# Reading an antibody interface with a YlbE-like protein, swap by swap

The starting design is an antibody Fv that sits against a mostly helical surface of a YlbE-like protein from Bacillaceae. All the structures and binding outcomes here come from computation, and none has been measured.

Target sequence, possibly one domain of the protein: MRKDVMEQLRTNKELIEFVRAQPHWYRKLSRDPRDIYSAQIAALHHFEKTIPHKVQKFSNNVQMASMMMHMFSSMNSQS

Starting design: VH: EVQLVQSGPELKKPGASVKVSCKASGYNFTLYMINWVRQAPGQGLEWMGWILAFLDKSTYADDFKGRFVFSLDTSVSTAYLQISSLKAEDTAVYYCERDGGTSNWGQGTLVTVSS VL: DIQVTQSPSSLSASVGDRVTITCITSTDIDNDLNWYQQKPGKVPKLLISGASTLQPGVPSRFSGSGSGTDFTLTISSLQPEDVATYYCLQDESDPHTFGQGTKVEIK

Folding the sequences together gives this model.
Amino acid sequence: MRKDVMEQLRTNKELIEFVRAQPHWYRKLSRDPRDIYSAQIAALHHFEKTIPHKVQKFSNNVQMASMMMHMFSSMNSQS
Amino acid sequence: EVQLVQSGPELKKPGASVKVSCKASGYNFTLYMINWVRQAPGQGLEWMGWILAFLDKSTYADDFKGRFVFSLDTSVSTAYLQISSLKAEDTAVYYCERDGGTSNWGQGTLVTVSS
Amino acid sequence: DIQVTQSPSSLSASVGDRVTITCITSTDIDNDLNWYQQKPGKVPKLLISGASTLQPGVPSRFSGSGSGTDFTLTISSLQPEDVATYYCLQDESDPHTFGQGTKVEIK
């Protein structure tokens, strides 16, 4: 499992709750970390149907994780 | 490298119990699902279920709900399959498989149930 | 539970032949179908994940295709070392479901 994907699962309570409810996404992420984007979209659709008041929090957490991954990538490429 | 090393063959009588071990190495044990798969002699593969430490979750196929129990000991990176009230039809090779990224299989454990 | 019907149950072909094995599922599973090879006396080996993704170290004569309910494993030119039983597995939902297997032999 790629470190950036694991960080999102550890820090995004809504995403990990979604993955617990639909464990095939955990398997997909273990096989191909690029599936994180599809998982986020699927989670968003799930939350819109079940817990719509959490949609904004989830979107913010996804955006924050992307910004952190971009900063880490920039730091690695400079070393 | 990823390795799954299973315990040795077991010969049991009907009504007994058995515990098969699957010791994992070469990866972070808690982050990957362990599948259990059964293969009776001369038969196909049969998915039994999976267990995952990270999600604190396990799932069993219907035919394996009850007498079959998955567990983990993360301190020694080992998965277990326990079968109680053994029946002759439980005679099979039992495989553990690490799922995700790549697929890695244990060597299998033959459990023979005979009166 | 998702039913998986694999065909044929066995086949015999000559070295160099194109071999096709199919799996049909009872419901749409998107691309969540995997193909395994089990050589006689050996443990199963994953060949293809996600319907079409060839695993590292697997010869390019193996390919997978399909989505939804109809899936195909193809061996473009059968080799002697391909004698095995092949299984598909759906892992879209629990319980996961293996096909019954296809035994491939050389004439």

Binder residues carry H: or L: for the heavy or light chain, numbered sequentially along each chain. Target residues have no prefix.

In the heavy chain, H:L31, H:L52, H:F54 and H:L55 cover a largely hydrophobic patch that includes M6, L9, I16 and Y26. Nearby, the acidic H:D99, L:D32 and L:D91 face a basic cluster of R27, K28 and R31. Each candidate is made from the best design so far, called the parent, and compared with it.

## The CDR3 loops and CDR-H2

Could H:F54Y + L:D91H weaken the interaction with the target?

Result: Yes, the predicted weakening is large. In the parent, H:F54 nestles among M6, L9, I16 and Y26, while L:D91 forms salt bridges with R27 and R31. The candidate cannot be placed reliably, so its contacts are unknown. A hydroxyl in a greasy patch and a lost negative charge are both plausible costs, but this pair cannot separate them.

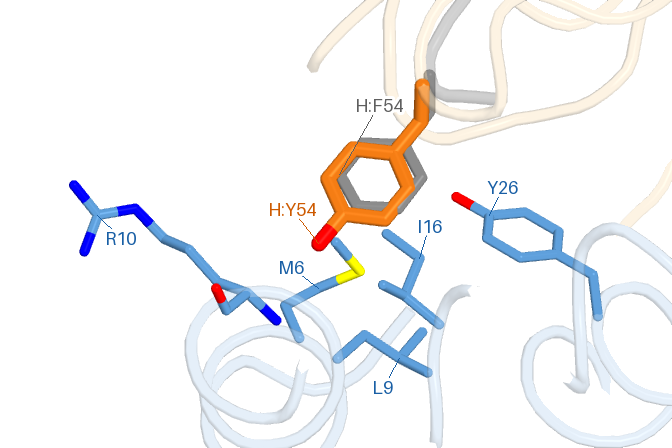
H:F54Y beside M6, L9, R10, I16 and Y26, with the old side chain gray, the new one orange and the target residues blue. In every panel, a dashed line is a polar contact in that particular model; the text counts only contacts that most of the models share.

True or false: with L:D91Y alone, the binder no longer binds as well as the parent.

Result: True, it is predicted to bind less well. Tyrosine cannot reproduce the aspartate's salt bridges to R27 and R31, and no dependable bound arrangement emerges. This CDR-L3 position seems to suit a small acidic side chain.

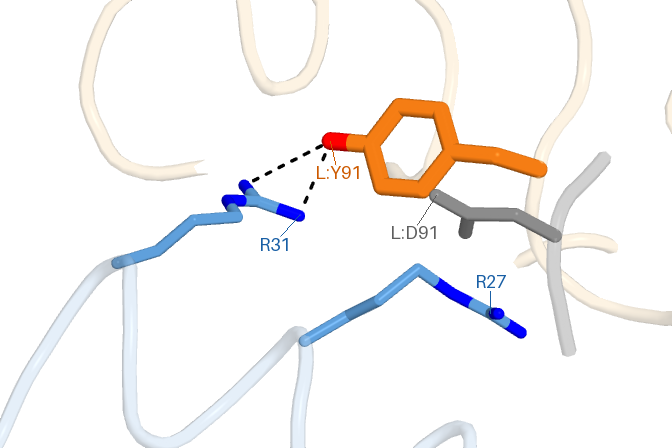
L:D91Y with target residues R27 and R31.

True or false: L:E92L would boost affinity for the target.

Result: True, predicted affinity goes up. The glutamate hydrogen-bonds to H24 through its backbone. Leucine keeps that bond and also rests against H24, which probably explains the gain, even though H:L55 loses touch with V19. This candidate becomes the parent.

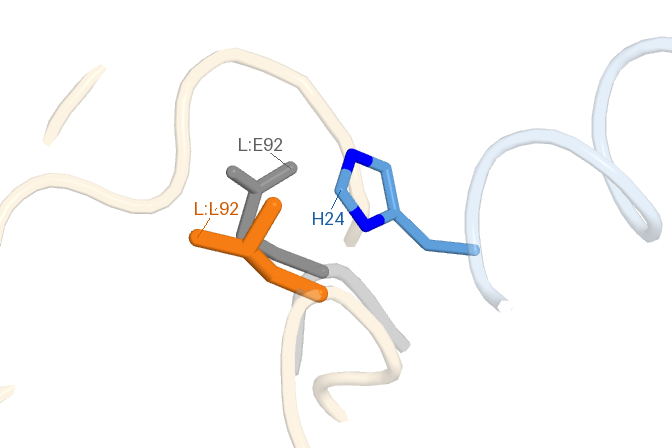
L:E92L next to the target's H24.

Is the H:G100L candidate an improvement over the parent?

Result: No, its computed binding is on par. The CDR-H3 glycine only grazes S30 and R31, whereas leucine lies against Y26, R27 and S30. Other contacts appear, including a salt bridge from L:D32 to R31, but H:Y32 lets go of M1 and S30, and H:M33 leaves P23. The gains and losses may cancel, and the swap is not kept.

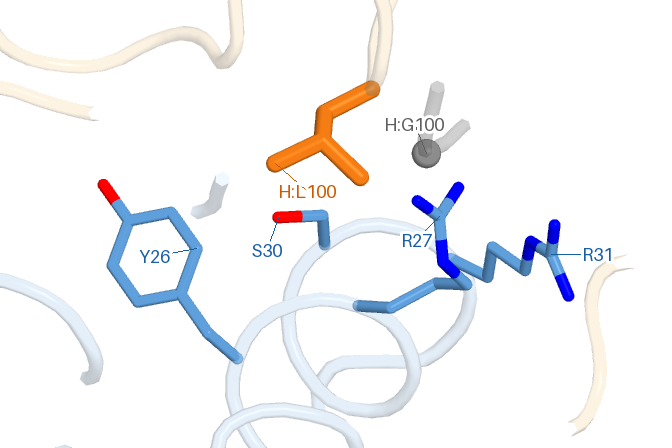
H:G100L with target residues Y26, R27, S30 and R31.

Could H:L52Y + L:D91E loosen the binder's hold?

Result: Yes, it likely weakens it a great deal, by prediction. The parent sets H:L52 against Y26 and pairs L:D91 with R27 and R31, but the candidate has no trustworthy placement. Both side chains grow, so crowding is possible at either site. Preserving the negative charge is not enough to protect this pair of swaps.

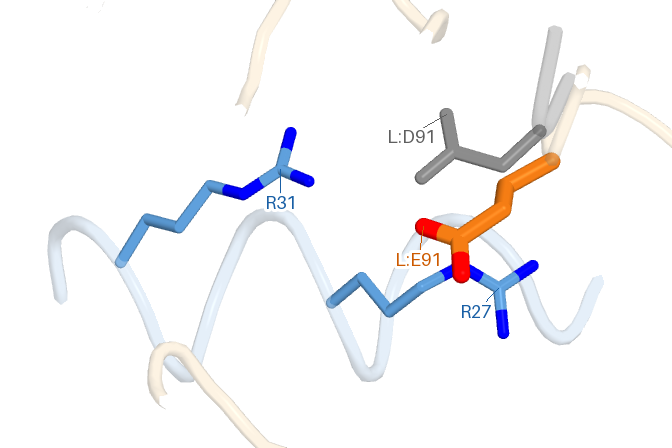
L:D91E facing the target's R27 and R31.

## CDR-H1 and the hydrophobic patch

True or false: with H:L31W, the binder no longer matches the parent's binding.

Result: False; it is now predicted to bind better. Leucine touches M6 and makes a backbone hydrogen bond to Y26. Tryptophan retains both and reaches M1 and K3 too, while H:Y32 settles against M1 and H:K57 against R20. The broad indole ring probably helps by covering more of the target's N-terminal surface. H:L31W joins L:E92L in the parent.

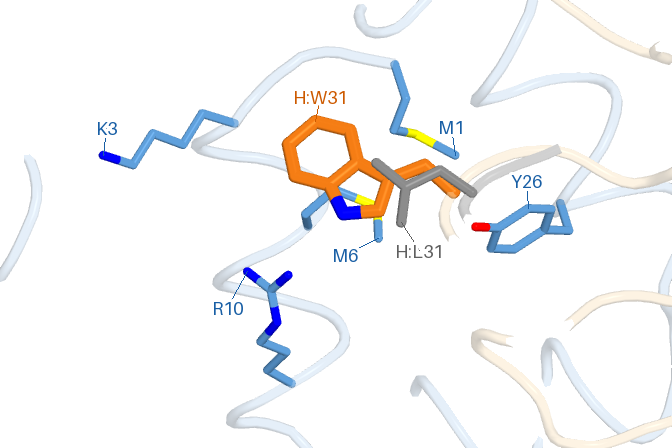
H:L31W among target residues M1, K3, M6, R10 and Y26.

True or false: H:F54W would raise the binder's affinity.

Result: False; modelled affinity goes down. In the current parent, phenylalanine contacts M6, L9, R10, I16 and Y26. Tryptophan keeps all but R10 and finds no new partner. Elsewhere, H:L55 slips off I16 and L:D91 loses its close fit against R27. The site appears to suit phenylalanine's shape, with a bigger ring disturbing the surroundings.

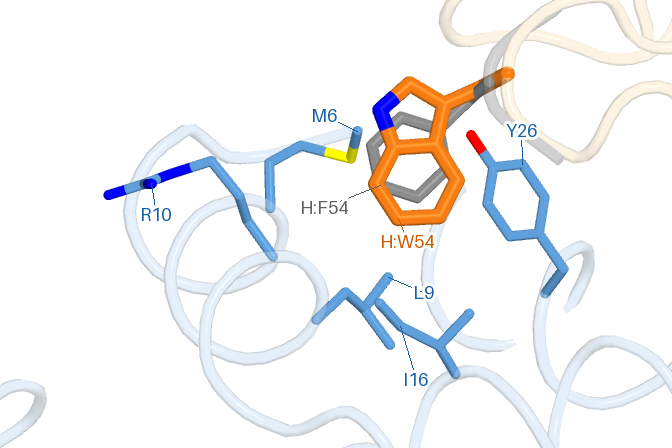
H:F54W among target residues M6, L9, R10, I16 and Y26.

## CDR-L1 and the heavy-chain loops

Is the L:D32Q candidate a better binder than the parent?

Result: No, the prediction puts them about level. The aspartate's salt bridge with K28 gives way to glancing contacts between glutamine and H24, K28 and R31. That bridge seems to contribute little overall, perhaps because pairing charges also means stripping water from them. The parent stays.

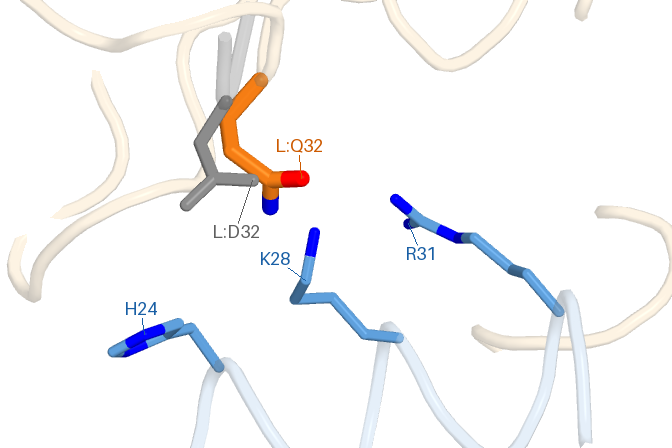
L:D32Q near target residues H24, K28 and R31.

Could H:K57D weaken the interaction?

Result: Unlikely; it is expected to stay similar. Lysine leans on R20 and hydrogen-bonds to its backbone, while aspartate makes no lasting contact. Neighbouring H:L55 and H:D56 also lose contacts, but L:D94 gains a salt bridge with R27, which may compensate. The swap is not carried forward.

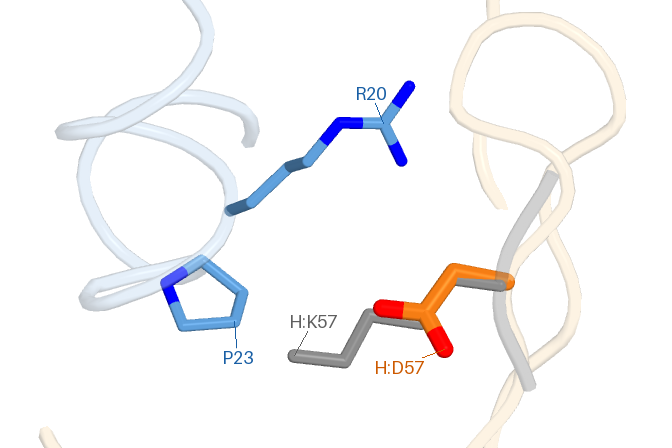
H:K57D with target residues R20 and P23.

True or false: with H:W31Y + H:L55E, the binder no longer binds as well as the parent.

Result: True, it is predicted to bind far less well. In the parent, H:W31 covers M1, K3 and M6, and H:L55 lies along I16, R20 and Y26. The candidate yields no reliable complex. A smaller ring could cover less surface, and glutamate could be costly beside I16 and Y26 despite the nearby arginine, but neither swap is tested alone.

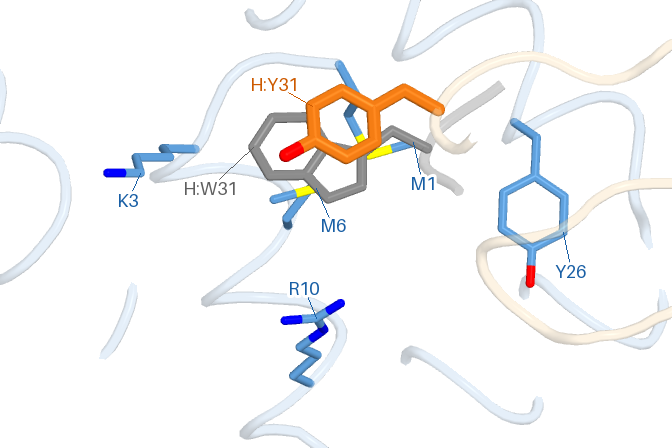
H:W31Y among target residues M1, K3, M6, R10 and Y26.

## The basic cluster

True or false: H:D99Y + L:H96L would boost affinity.

Result: True, computed affinity rises. H:D99 touches R27 and forms a salt bridge with R31. Tyrosine lies against both arginines and hydrogen-bonds to R31, in keeping with the way aromatic rings often pair with arginine's flat charged group. Meanwhile, L:H96 gives up its hydrogen bond and close contact with R27, which leucine only brushes.

New salt bridges link L:D32 to R31 and L:D94 to R27, so both arginines find additional acidic partners, although some heavy-chain contacts fade, including that of H:W31 with M1. Neither swap can take the credit alone, and both enter the parent.

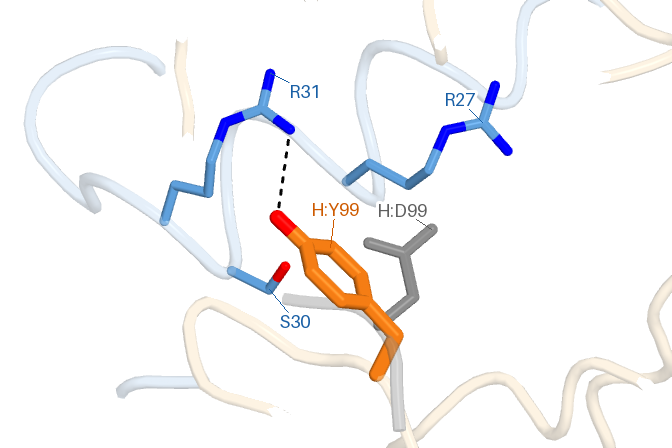
H:D99Y beside target residues R27, S30 and R31.

Is L:D32Q an improvement when made in this parent?

Result: No, predicted binding is again on par. Here the aspartate pairs with both K28 and R31, while glutamine simply rests against K28. The charge at this position appears dispensable in both backgrounds, and the parent is unchanged.

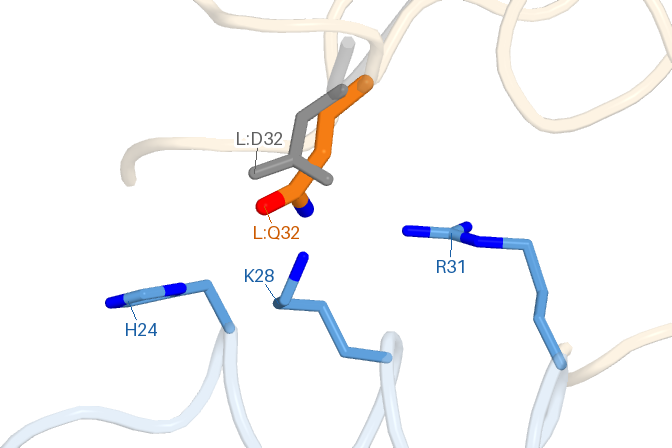
L:D32Q with the target's H24, K28 and R31.

## Around Y26, S30 and the N-terminus

Could H:L52F weaken the interaction with the target?

Result: Yes, and the predicted loss is large. Leucine and phenylalanine both contact Y26, but after the swap H:F54 loses Y26, H:W31 loses K3 and H:Y32 no longer nestles against M1. The ring probably takes up room that the surrounding interface needs. That reading also fits the earlier candidate containing H:L52Y.

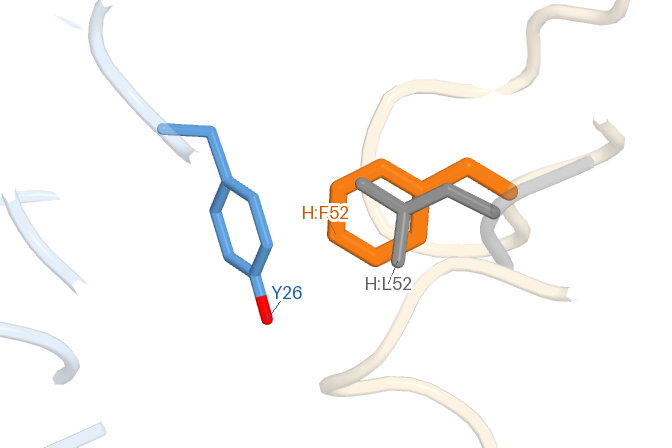
H:L52F next to the target's Y26.

True or false: with H:G100R, the binder falls short of the parent.

Result: True, modelled binding is weaker. Glycine skims S30, and arginine makes only faint contact with M1, S30 and R31, so the contacts do not explain the drop. Since leucine is tolerated here in an earlier parent, positive charge near R31 is a likelier cause than simply adding a side chain.

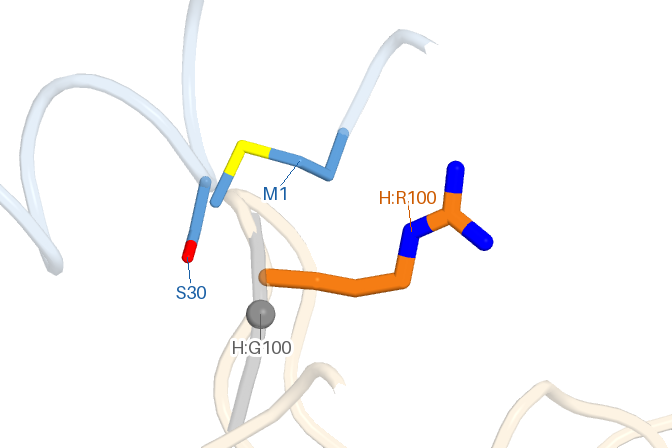
H:G100R near target residues M1 and S30.

True or false: H:Y32M would increase affinity.

Result: False; predicted affinity stays about level. Tyrosine touches M1 and hydrogen-bonds to its backbone, whereas methionine has no persistent target contact. Chain ends are often mobile, which may make this attachment worth little. The swap is not kept.

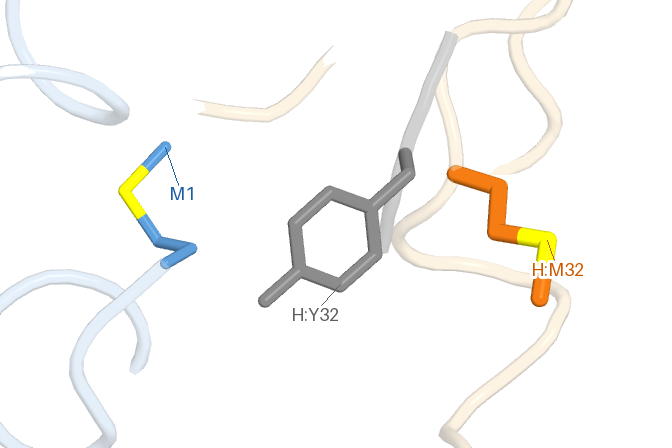
H:Y32M beside the target's M1.

## The whole interface

The best design carries H:L31W + H:D99Y + L:E92L + L:H96L. It is predicted to bind far better than the start, with moderate confidence in the modelled interface.

Final design: VH: EVQLVQSGPELKKPGASVKVSCKASGYNFTWYMINWVRQAPGQGLEWMGWILAFLDKSTYADDFKGRFVFSLDTSVSTAYLQISSLKAEDTAVYYCERYGGTSNWGQGTLVTVSS VL: DIQVTQSPSSLSASVGDRVTITCITSTDIDNDLNWYQQKPGKVPKLLISGASTLQPGVPSRFSGSGSGTDFTLTISSLQPEDVATYYCLQDLSDPLTFGQGTKVEIK

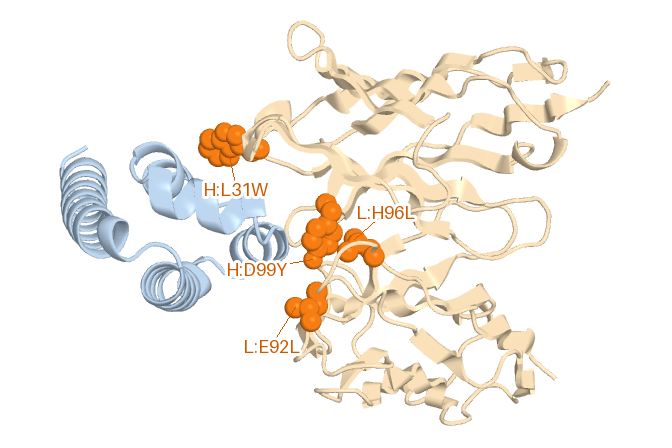
The final complex, with the target pale blue, the binder pale orange and the side chains that differ from the start as orange spheres.

On the hydrophobic patch, the predictions favor nonpolar side chains sized to each site: a broad tryptophan at H:31 over K3 and M6, phenylalanine at H:54, and leucine at H:52 against Y26. Leucine at H:55 completes the cover, though its only replacement comes in a paired swap.

At the basic cluster, they favor a mix of acidic and aromatic partners: aspartate at L:91, and tyrosine at H:99 together with leucine at L:96. Beside the cluster, leucine at L:92 suits H24. The side-chain contacts of L:D32, H:K57 and H:Y32 look less important, since each can be traded away with little predicted change.

The predictions argue against an aromatic ring at H:52, a larger ring at H:54, tyrosine at L:91 and arginine at H:100. They favor added bulk where it reaches fresh target surface while leaving the fit around Y26 intact.